Researcher: The target is a carrier domain-containing protein from Actinomycetes.

Target sequence: MTFSPNQRAAGQLRPWLQDRVADFTDRDPATIDTAAPLADLGLDSVYALALCGEIEDHLGVSLEPTIVWDHPTIDALTEYLCGLPVEAGT

Starting nanobody: EVQLVESGGGLVQPGGSLRLSCAASGFIFFLYSMSWVRQAPGKGLEWIGRIRVTGGTDYNPSLQSLVTISRDNSKNTLYLQMNSLRAEDTATYYCARGYAEYLEAKYWGQGTTVTVSS

Predicted complex (target, then binder):
């Protein structure tokens, strides 16, 4: 089974999200608890908006900025984003 | 409306230096990573590098000794400094919003042309 980088890529998306959050919080990606609330990791509301924008650009989708608050952990975001409707591959 | 407008291209001699600018409007500039990409005549697009929201930079390894990417969030402007230019650096240079490493940007500028010639 072949996946595009923008679809069904939890194994790629979770580390990517960890890296973004680590960069925004000036932490080592290996120390980022993917089950911890993003606010507890030190992600403020400005960087939460930046994270949403980076996800949109990375996946080529439009997202409500509220998704970061609705899914406030890396694990929850990963599950939500992997579950988004995708068009059949070409 | 998102707009990206490159400027600063022109004719330079081999060994010369040039700084390109990308003026951004229509979005909150400091919330986005920004990238530079180029296309030499008759060639495909080549990713140059990006600058992250936090200011960190990542470069195409084949170009990293020649280029420096910077940004000025107060002027909504992205920069590309190029040094020791060679004839093969002749290209149209584009800015793009986002990481763009695989050329996957939603928004691109129209480009500015750099010609490196004697």
């Amino acid at each position: 089974m072949t996946f595009s980088p923008n679809q069904r890529a939890a194994g790629q998306l979770r580390p990517w999200l960890q890296d973004r959050v680590a960069d925004f919080t000036d932490r080592d990606p290996a120390t980022i608890d993917t089950a911890a609330p993003l606010a507890d990791l030190g992600l403020d509301s400005v960087y939460a908006l930046a994270l949403c924008g980076e996800i949109e650009d990375h996946l080529g989708v439009s997202l409500e900025p509220t998704i970061v608050w609705d899914h406030p952990t890396i694990d929850a975001l990963t599950e939500y984003l992997c579950g988004l409707p995708v068009e059949a591959g070409t | 409306e998102v707009q990206l407008v490159e400027s600063g291209g022109g004719l330079v001699q081999p060994g010369g230096s040039l700084r390109l600018s990308c003026a951004a409007s229509g979005f909150i500039f400091f919330l986005y990573s920004m990238s530079w990409v180029r296309q030499a005549p008759g060639k495909g697009l080549e990713w140059i590098g990006r600058i992250r929201v936090t200011g960190g930079t990542d470069y195409n390894p084949s170009l990293q000794s020649l280029v420096t990417i910077s940004r000025d969030n107060s002027k909504n402007t992205l920069y590309l400094q190029m040094n020791s230019l060679r004839a093969e650096d002749t290209a149209t240079y584009y800015c793009a919003r986002g990481y763009a490493e695989y050329l996957e940007a939603k928004y691109w500028g129209q480009g500015t042309t750099v010609t490196v010639s004697s």

Modeller: Every structure and binding effect here is predicted by computation, not measured.

Researcher: The first step mutates the nanobody's CDR1 loop with p.Leu31Phe and p.Ser33Gly. What happens?

Modeller: The starting design has no reliable placement on the target, so its contacts are unknown. The variant scores below it and is dropped. It cannot be placed either, leaving the result unexplained.

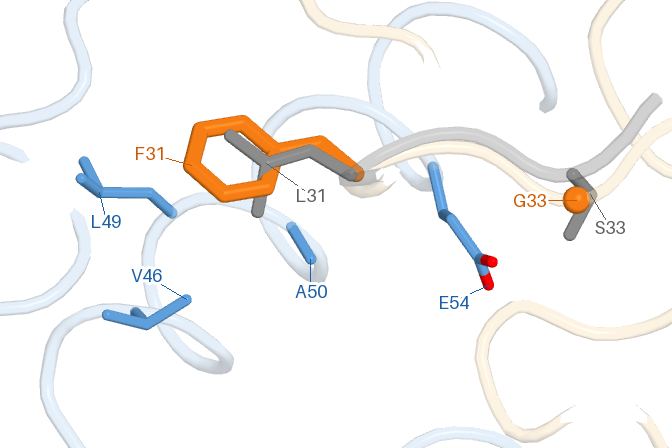
Mutations p.Leu31Phe and p.Ser33Gly with target Val46, Leu49, Ala50 and Glu54, showing old side chains in gray, new ones in orange and target residues in blue. Throughout, dashed lines are the polar contacts of just the one model drawn; a bond that most other predictions lack is treated as absent in the text.

Researcher: What about p.Ser33Gly with p.Tyr99Ser in CDR3?

Modeller: The original contacts are again unknown. This pair is predicted to bind worse, with no dependable structure to say why. The starting design stays.

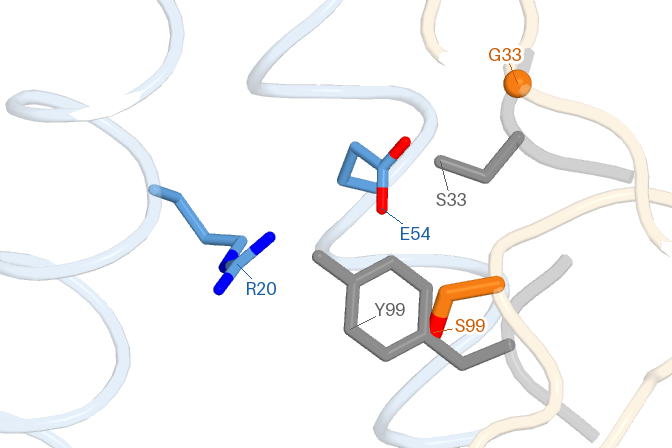
Mutations p.Tyr99Ser and p.Ser33Gly with target Arg20 and Glu54.

Researcher: And p.Gly56Lys in CDR2 with p.Glu104Tyr in CDR3?

Modeller: Neither original residue has known contacts. The variant scores above the start, becoming the best design so far. It now sits in a credible position, with Lys56 grazing target Asp23 and Tyr104 against target Gly60. Added positive charge may suit this acidic surface, though neither mutation is tested alone.

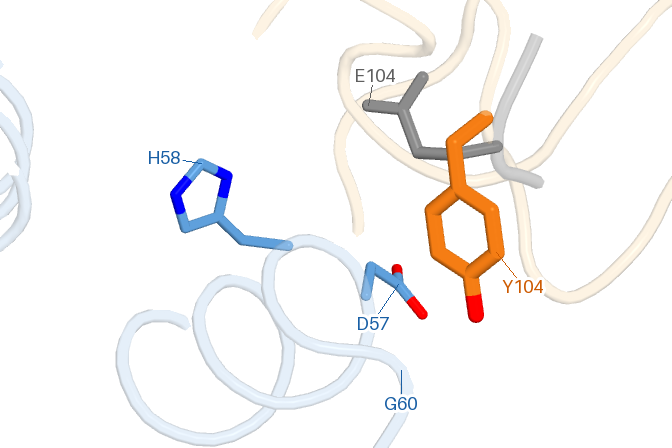
Mutation p.Glu104Tyr with target Asp57, His58 and Gly60.

Researcher: From there, what do p.Thr54Arg in CDR2 and p.Arg97Tyr in CDR3 do?

Modeller: Thr54 hydrogen-bonds to target Asp23 and rests against it and Phe24, while Arg97 forms a salt bridge with target Asp57. Predicted binding is far worse, so both mutations are discarded. The placement becomes uncertain, perhaps because arginine crowds threonine's site, tyrosine loses the charge pairing, or both.

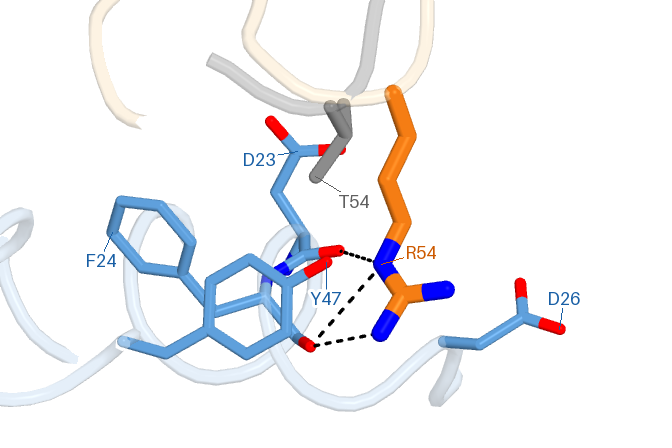
Mutation p.Thr54Arg with target Asp23, Phe24, Asp26 and Tyr47.

Researcher: Next come p.Ile28Thr in CDR1 and p.Lys106Arg in CDR3.

Modeller: Ile28 has no consistent contact, and Lys106 only brushes target Asp57, Val61, Ser62 and Thr90. The variant scores about level with the best design so far and is not kept. Arg106 meets target Gly60 and hydrogen-bonds to the Val61 backbone, but lost hydrogen bonds to target Asp23 and Arg20 may offset that.

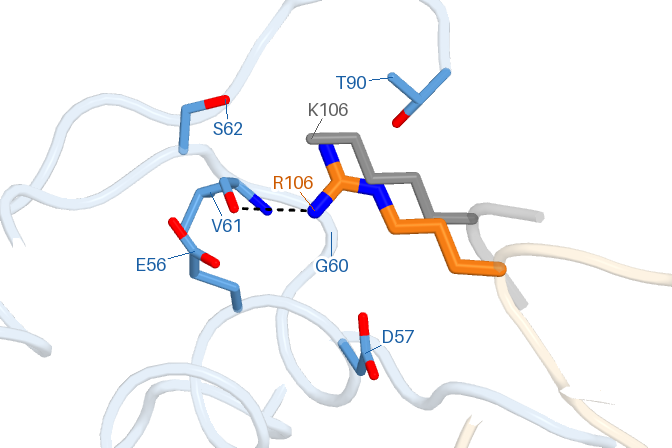
Mutation p.Lys106Arg with target Asp57, Gly60, Val61 and Ser62.

Researcher: How about p.Arg52Lys in CDR2 with p.Tyr99Lys?

Modeller: Arg52 forms salt bridges with target Asp19 and Asp23, while Tyr99 lies against target Arg20 and hydrogen-bonds to it. This variant is predicted to bind far worse and is set aside. No trustworthy arrangement emerges. Lysine may lack arginine's reach at 52, or repel target Arg20 from 99.

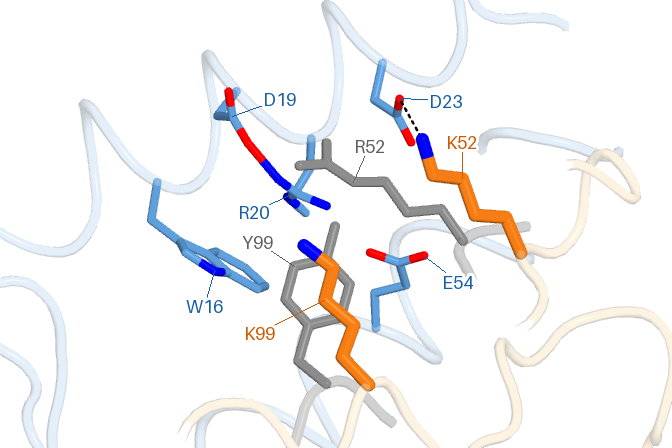
Mutations p.Arg52Lys and p.Tyr99Lys with target Asp19, Arg20 and Asp23.

Researcher: What if p.Tyr99Pro accompanies p.Lys106Arg?

Modeller: Tyr99 engages target Arg20, and Lys106 makes only glancing contacts. The pair scores far above the best design so far, and both are carried forward. Pro99 rests on target Glu54, and Arg106 again reaches target Gly60 and the Val61 backbone. Binder Thr54 and Tyr102 gain contacts with target Tyr47 and His58, respectively. Proline may shape CDR3 favorably, since p.Lys106Arg brings no net gain in its earlier pairing, but that is an inference.

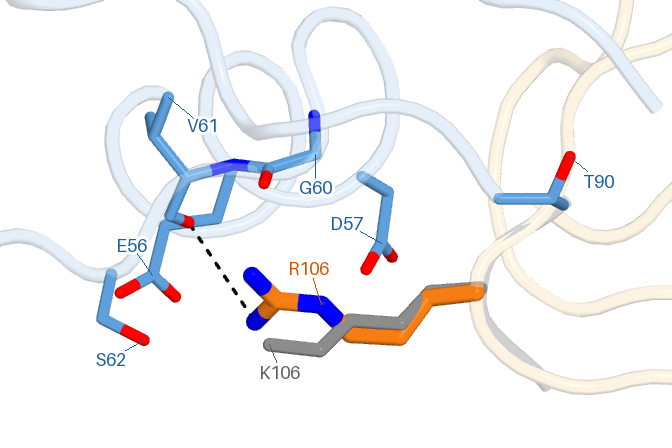
Mutation p.Lys106Arg with target Glu56, Gly60, Val61 and Ser62.

Researcher: Then p.Arg52Asn, with p.Tyr102Asn in CDR3?

Modeller: Arg52 now pairs with target Asp19, close to the like-charged Arg20, and Tyr102 lies against target Gln7 and His58. Predicted binding is much worse, and neither mutation stays. Asn52 contacts target Phe24, while Asn102 hardly reaches target His58. The shorter side chains probably sacrifice charge pairing and aromatic packing.

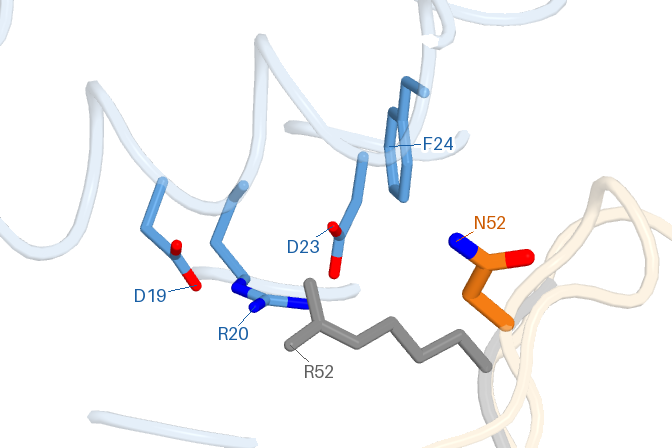
Mutation p.Arg52Asn with target Asp19, Arg20, Asp23 and Phe24.

Researcher: What do p.Pro99Gly and p.Tyr104Phe do in CDR3?

Modeller: Pro99 touches target Glu54, and Tyr104 touches target Met1 and Gly60. Predicted binding is essentially unchanged, so the best design so far stands. Gly99 has no stable contact, Phe104 keeps target Gly60, and new hydrogen bonds to target Glu54 and Ser62 may compensate. Neither proline's ring nor tyrosine's hydroxyl seems essential.

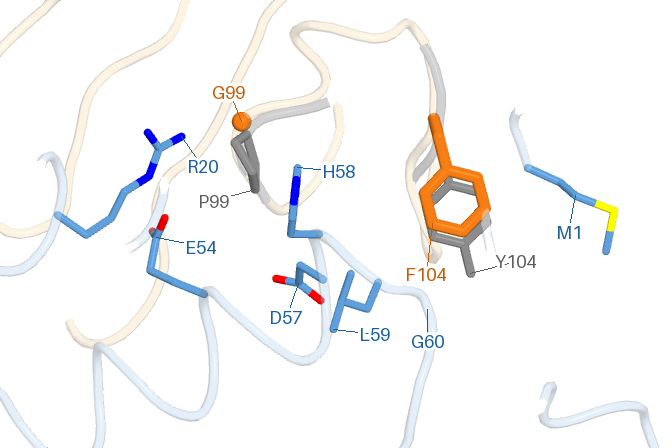
Mutations p.Tyr104Phe and p.Pro99Gly with target Met1, Glu54 and Gly60.

Researcher: And p.Ser33Asp with p.Tyr102Thr?

Modeller: Ser33 hydrogen-bonds to target Glu54, and Tyr102 contacts target Gln7 and His58. The variant scores far below the best design so far and is dropped. Asp33 sits near target Asp23 and Glu54, where repulsion is likely, and Thr102 makes no lasting contact. Either could hurt.

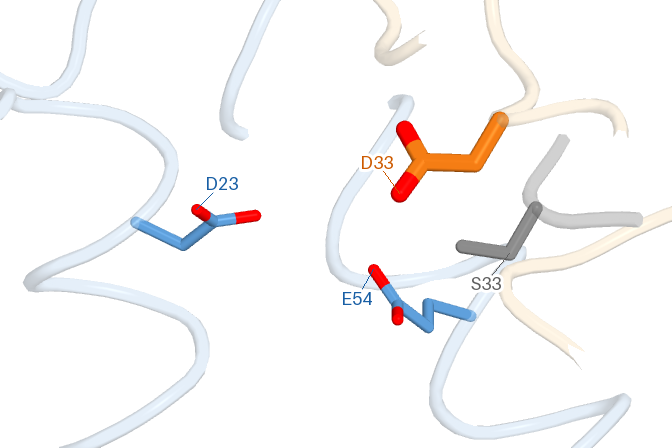
Mutation p.Ser33Asp with target Asp23 and Glu54.

Researcher: The next step combines p.Arg97Pro and p.Arg106Gly.

Modeller: Arg97 pairs with target Asp57, while Arg106 holds target Gly60 and the Val61 backbone. The result is predicted to bind far worse, so both arginines stay. It cannot be placed reliably, plausibly because CDR3 loses these anchors and their positive charge.

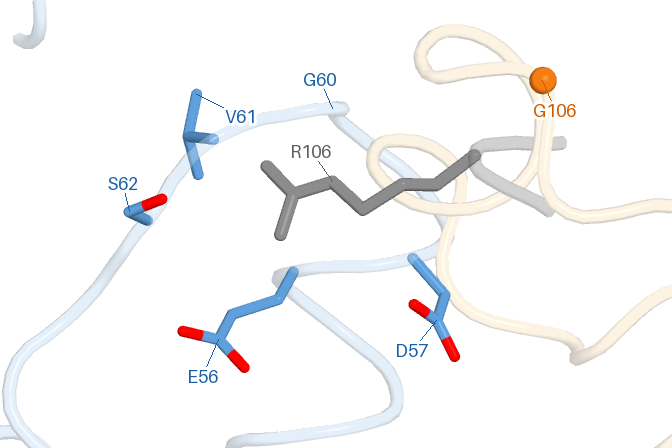
Mutation p.Arg106Gly, overlaid on the earlier design's pose, with target Gly60, Val61 and Ser62.

Researcher: What about p.Pro99Asn and p.Glu101Asp, both in CDR3?

Modeller: Pro99 rests on target Glu54, and Glu101 hydrogen-bonds to target Trp16 and forms a salt bridge with target Arg20. This pair scores far below the best design so far and is not adopted. Asn99 hydrogen-bonds to target Glu54. Asp101 keeps the salt bridge but misses target Trp16, so reach may matter, as may binder Tyr102 losing target His58.

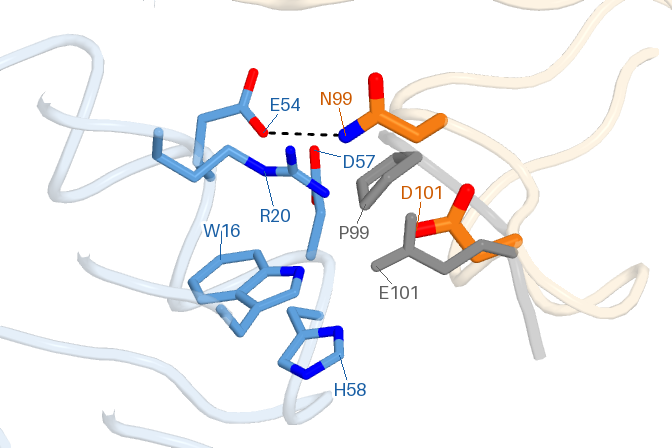
Mutations p.Pro99Asn and p.Glu101Asp with target Trp16, Arg20 and Glu54.

Researcher: How do p.Arg52His and p.Glu101Ser fare?

Modeller: Arg52 pairs with target Asp19, and Glu101 engages target Trp16 and Arg20. Far worse binding is predicted, and neither is kept. The variant has no convincing placement, possibly because these shorter, largely neutral residues cannot maintain the salt bridges.

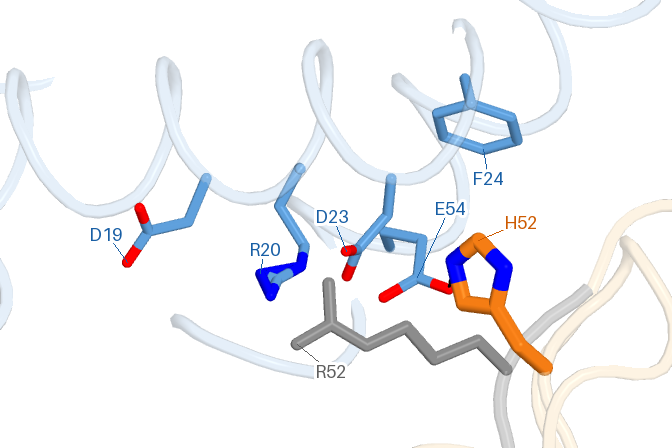
Mutation p.Arg52His with target Asp19, Arg20 and Asp23.

Researcher: And p.Ile28Pro with p.Ser33Gly in CDR1?

Modeller: Ile28 has no regular partner, while Ser33 hydrogen-bonds to target Glu54. The variant scores far below the best design so far and is discarded. Its position is unresolved. Glycine removes the bonding hydroxyl, and either mutation could distort the loop.

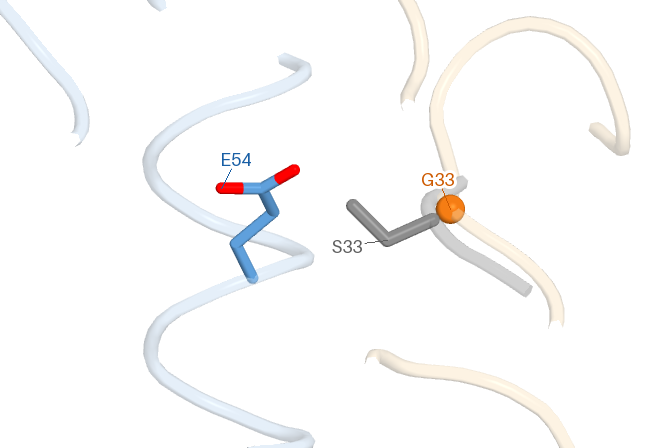
Mutation p.Ser33Gly with target Glu54.

Researcher: What follows from p.Pro99Glu and p.Leu103Ile in CDR3?

Modeller: Pro99 contacts target Glu54, and Leu103 skims target Met1. The pair is predicted to bind much worse and is dropped. Ile103 has no persistent contact. Glu99 pairs with target Arg20 but approaches the like-charged Glu54, while binder Glu101 loses target Trp16 and Arg20. The binder's glutamates may compete for that arginine.

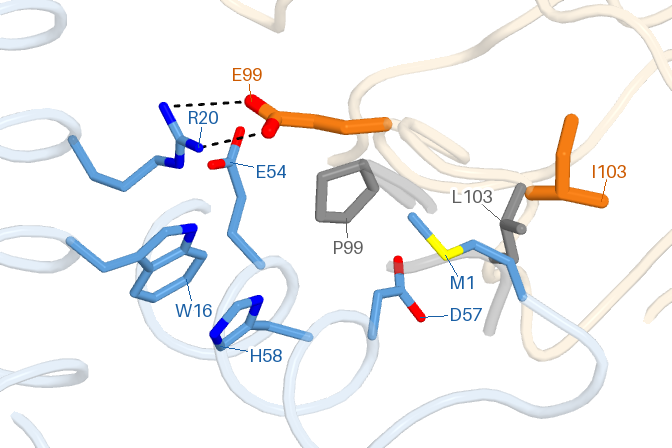
Mutations p.Pro99Glu and p.Leu103Ile with target Met1, Trp16, Arg20 and Glu54.

Researcher: What about p.Pro99Tyr with p.Tyr102Gln?

Modeller: Pro99 lies against target Glu54, and Tyr102 against target Gln7 and His58. This scores far below the best design so far, which stays. Tyr99 regains target Arg20, but Gln102 finds no steady partner, and binder Arg52 switches from target Asp19 to Asp23. Bulk at 99 and lost packing at 102 may both contribute.

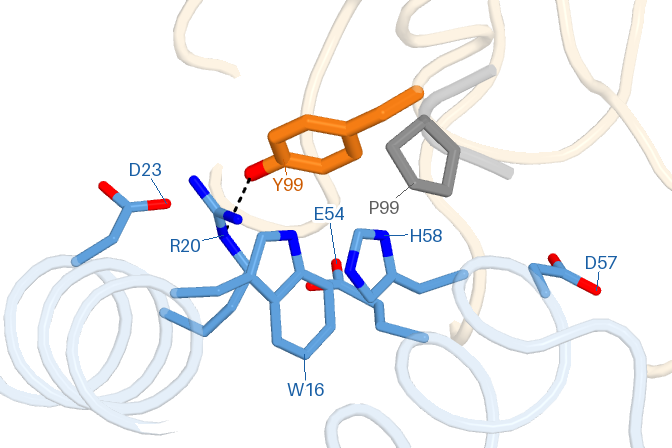
Mutation p.Pro99Tyr with target Arg20, Asp23, Glu54 and His58.

Researcher: Which design is best overall?

Modeller: The one carrying p.Gly56Lys, p.Tyr99Pro, p.Glu104Tyr and p.Lys106Arg. It is predicted to bind far better than the start, with a confidently modelled interface.

Final sequence: EVQLVESGGGLVQPGGSLRLSCAASGFIFFLYSMSWVRQAPGKGLEWIGRIRVTGKTDYNPSLQSLVTISRDNSKNTLYLQMNSLRAEDTATYYCARGPAEYLYARYWGQGTTVTVSS

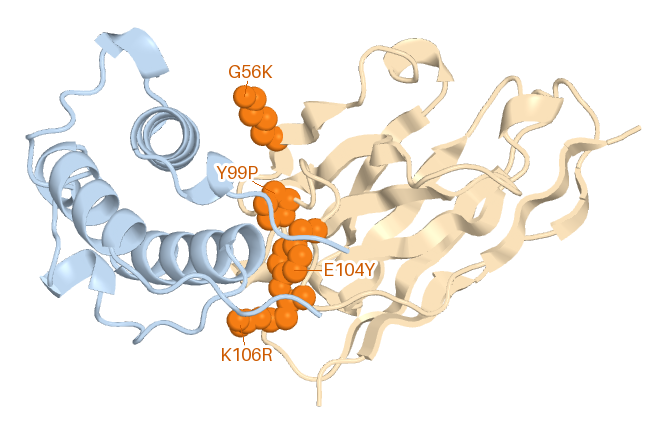
The whole final complex, with the target pale blue, the binder pale orange and side chains that differ from the start as orange spheres.

Researcher: What does this target want from a binder?

Modeller: The predictions favor charges matched to its helices: binder Arg52 and Arg97 facing target Asp19 and Asp57, and binder Glu101 reaching target Arg20 and Trp16. Small hydroxyl-bearing residues, Ser33 and Thr54, suit target Glu54 and Asp23. Packing comes from binder Tyr32, Val53 and aromatics at 102 and 104, while Arg106 bonds to the target's loop backbone. Position 99 does best with proline or glycine.

Because mutations come in pairs, individual contributions remain uncertain. Still, the predictions argue against acids at binder positions 33 and 99, near target Glu54, and against shortening the salt-bridging side chains or removing the ring at 102.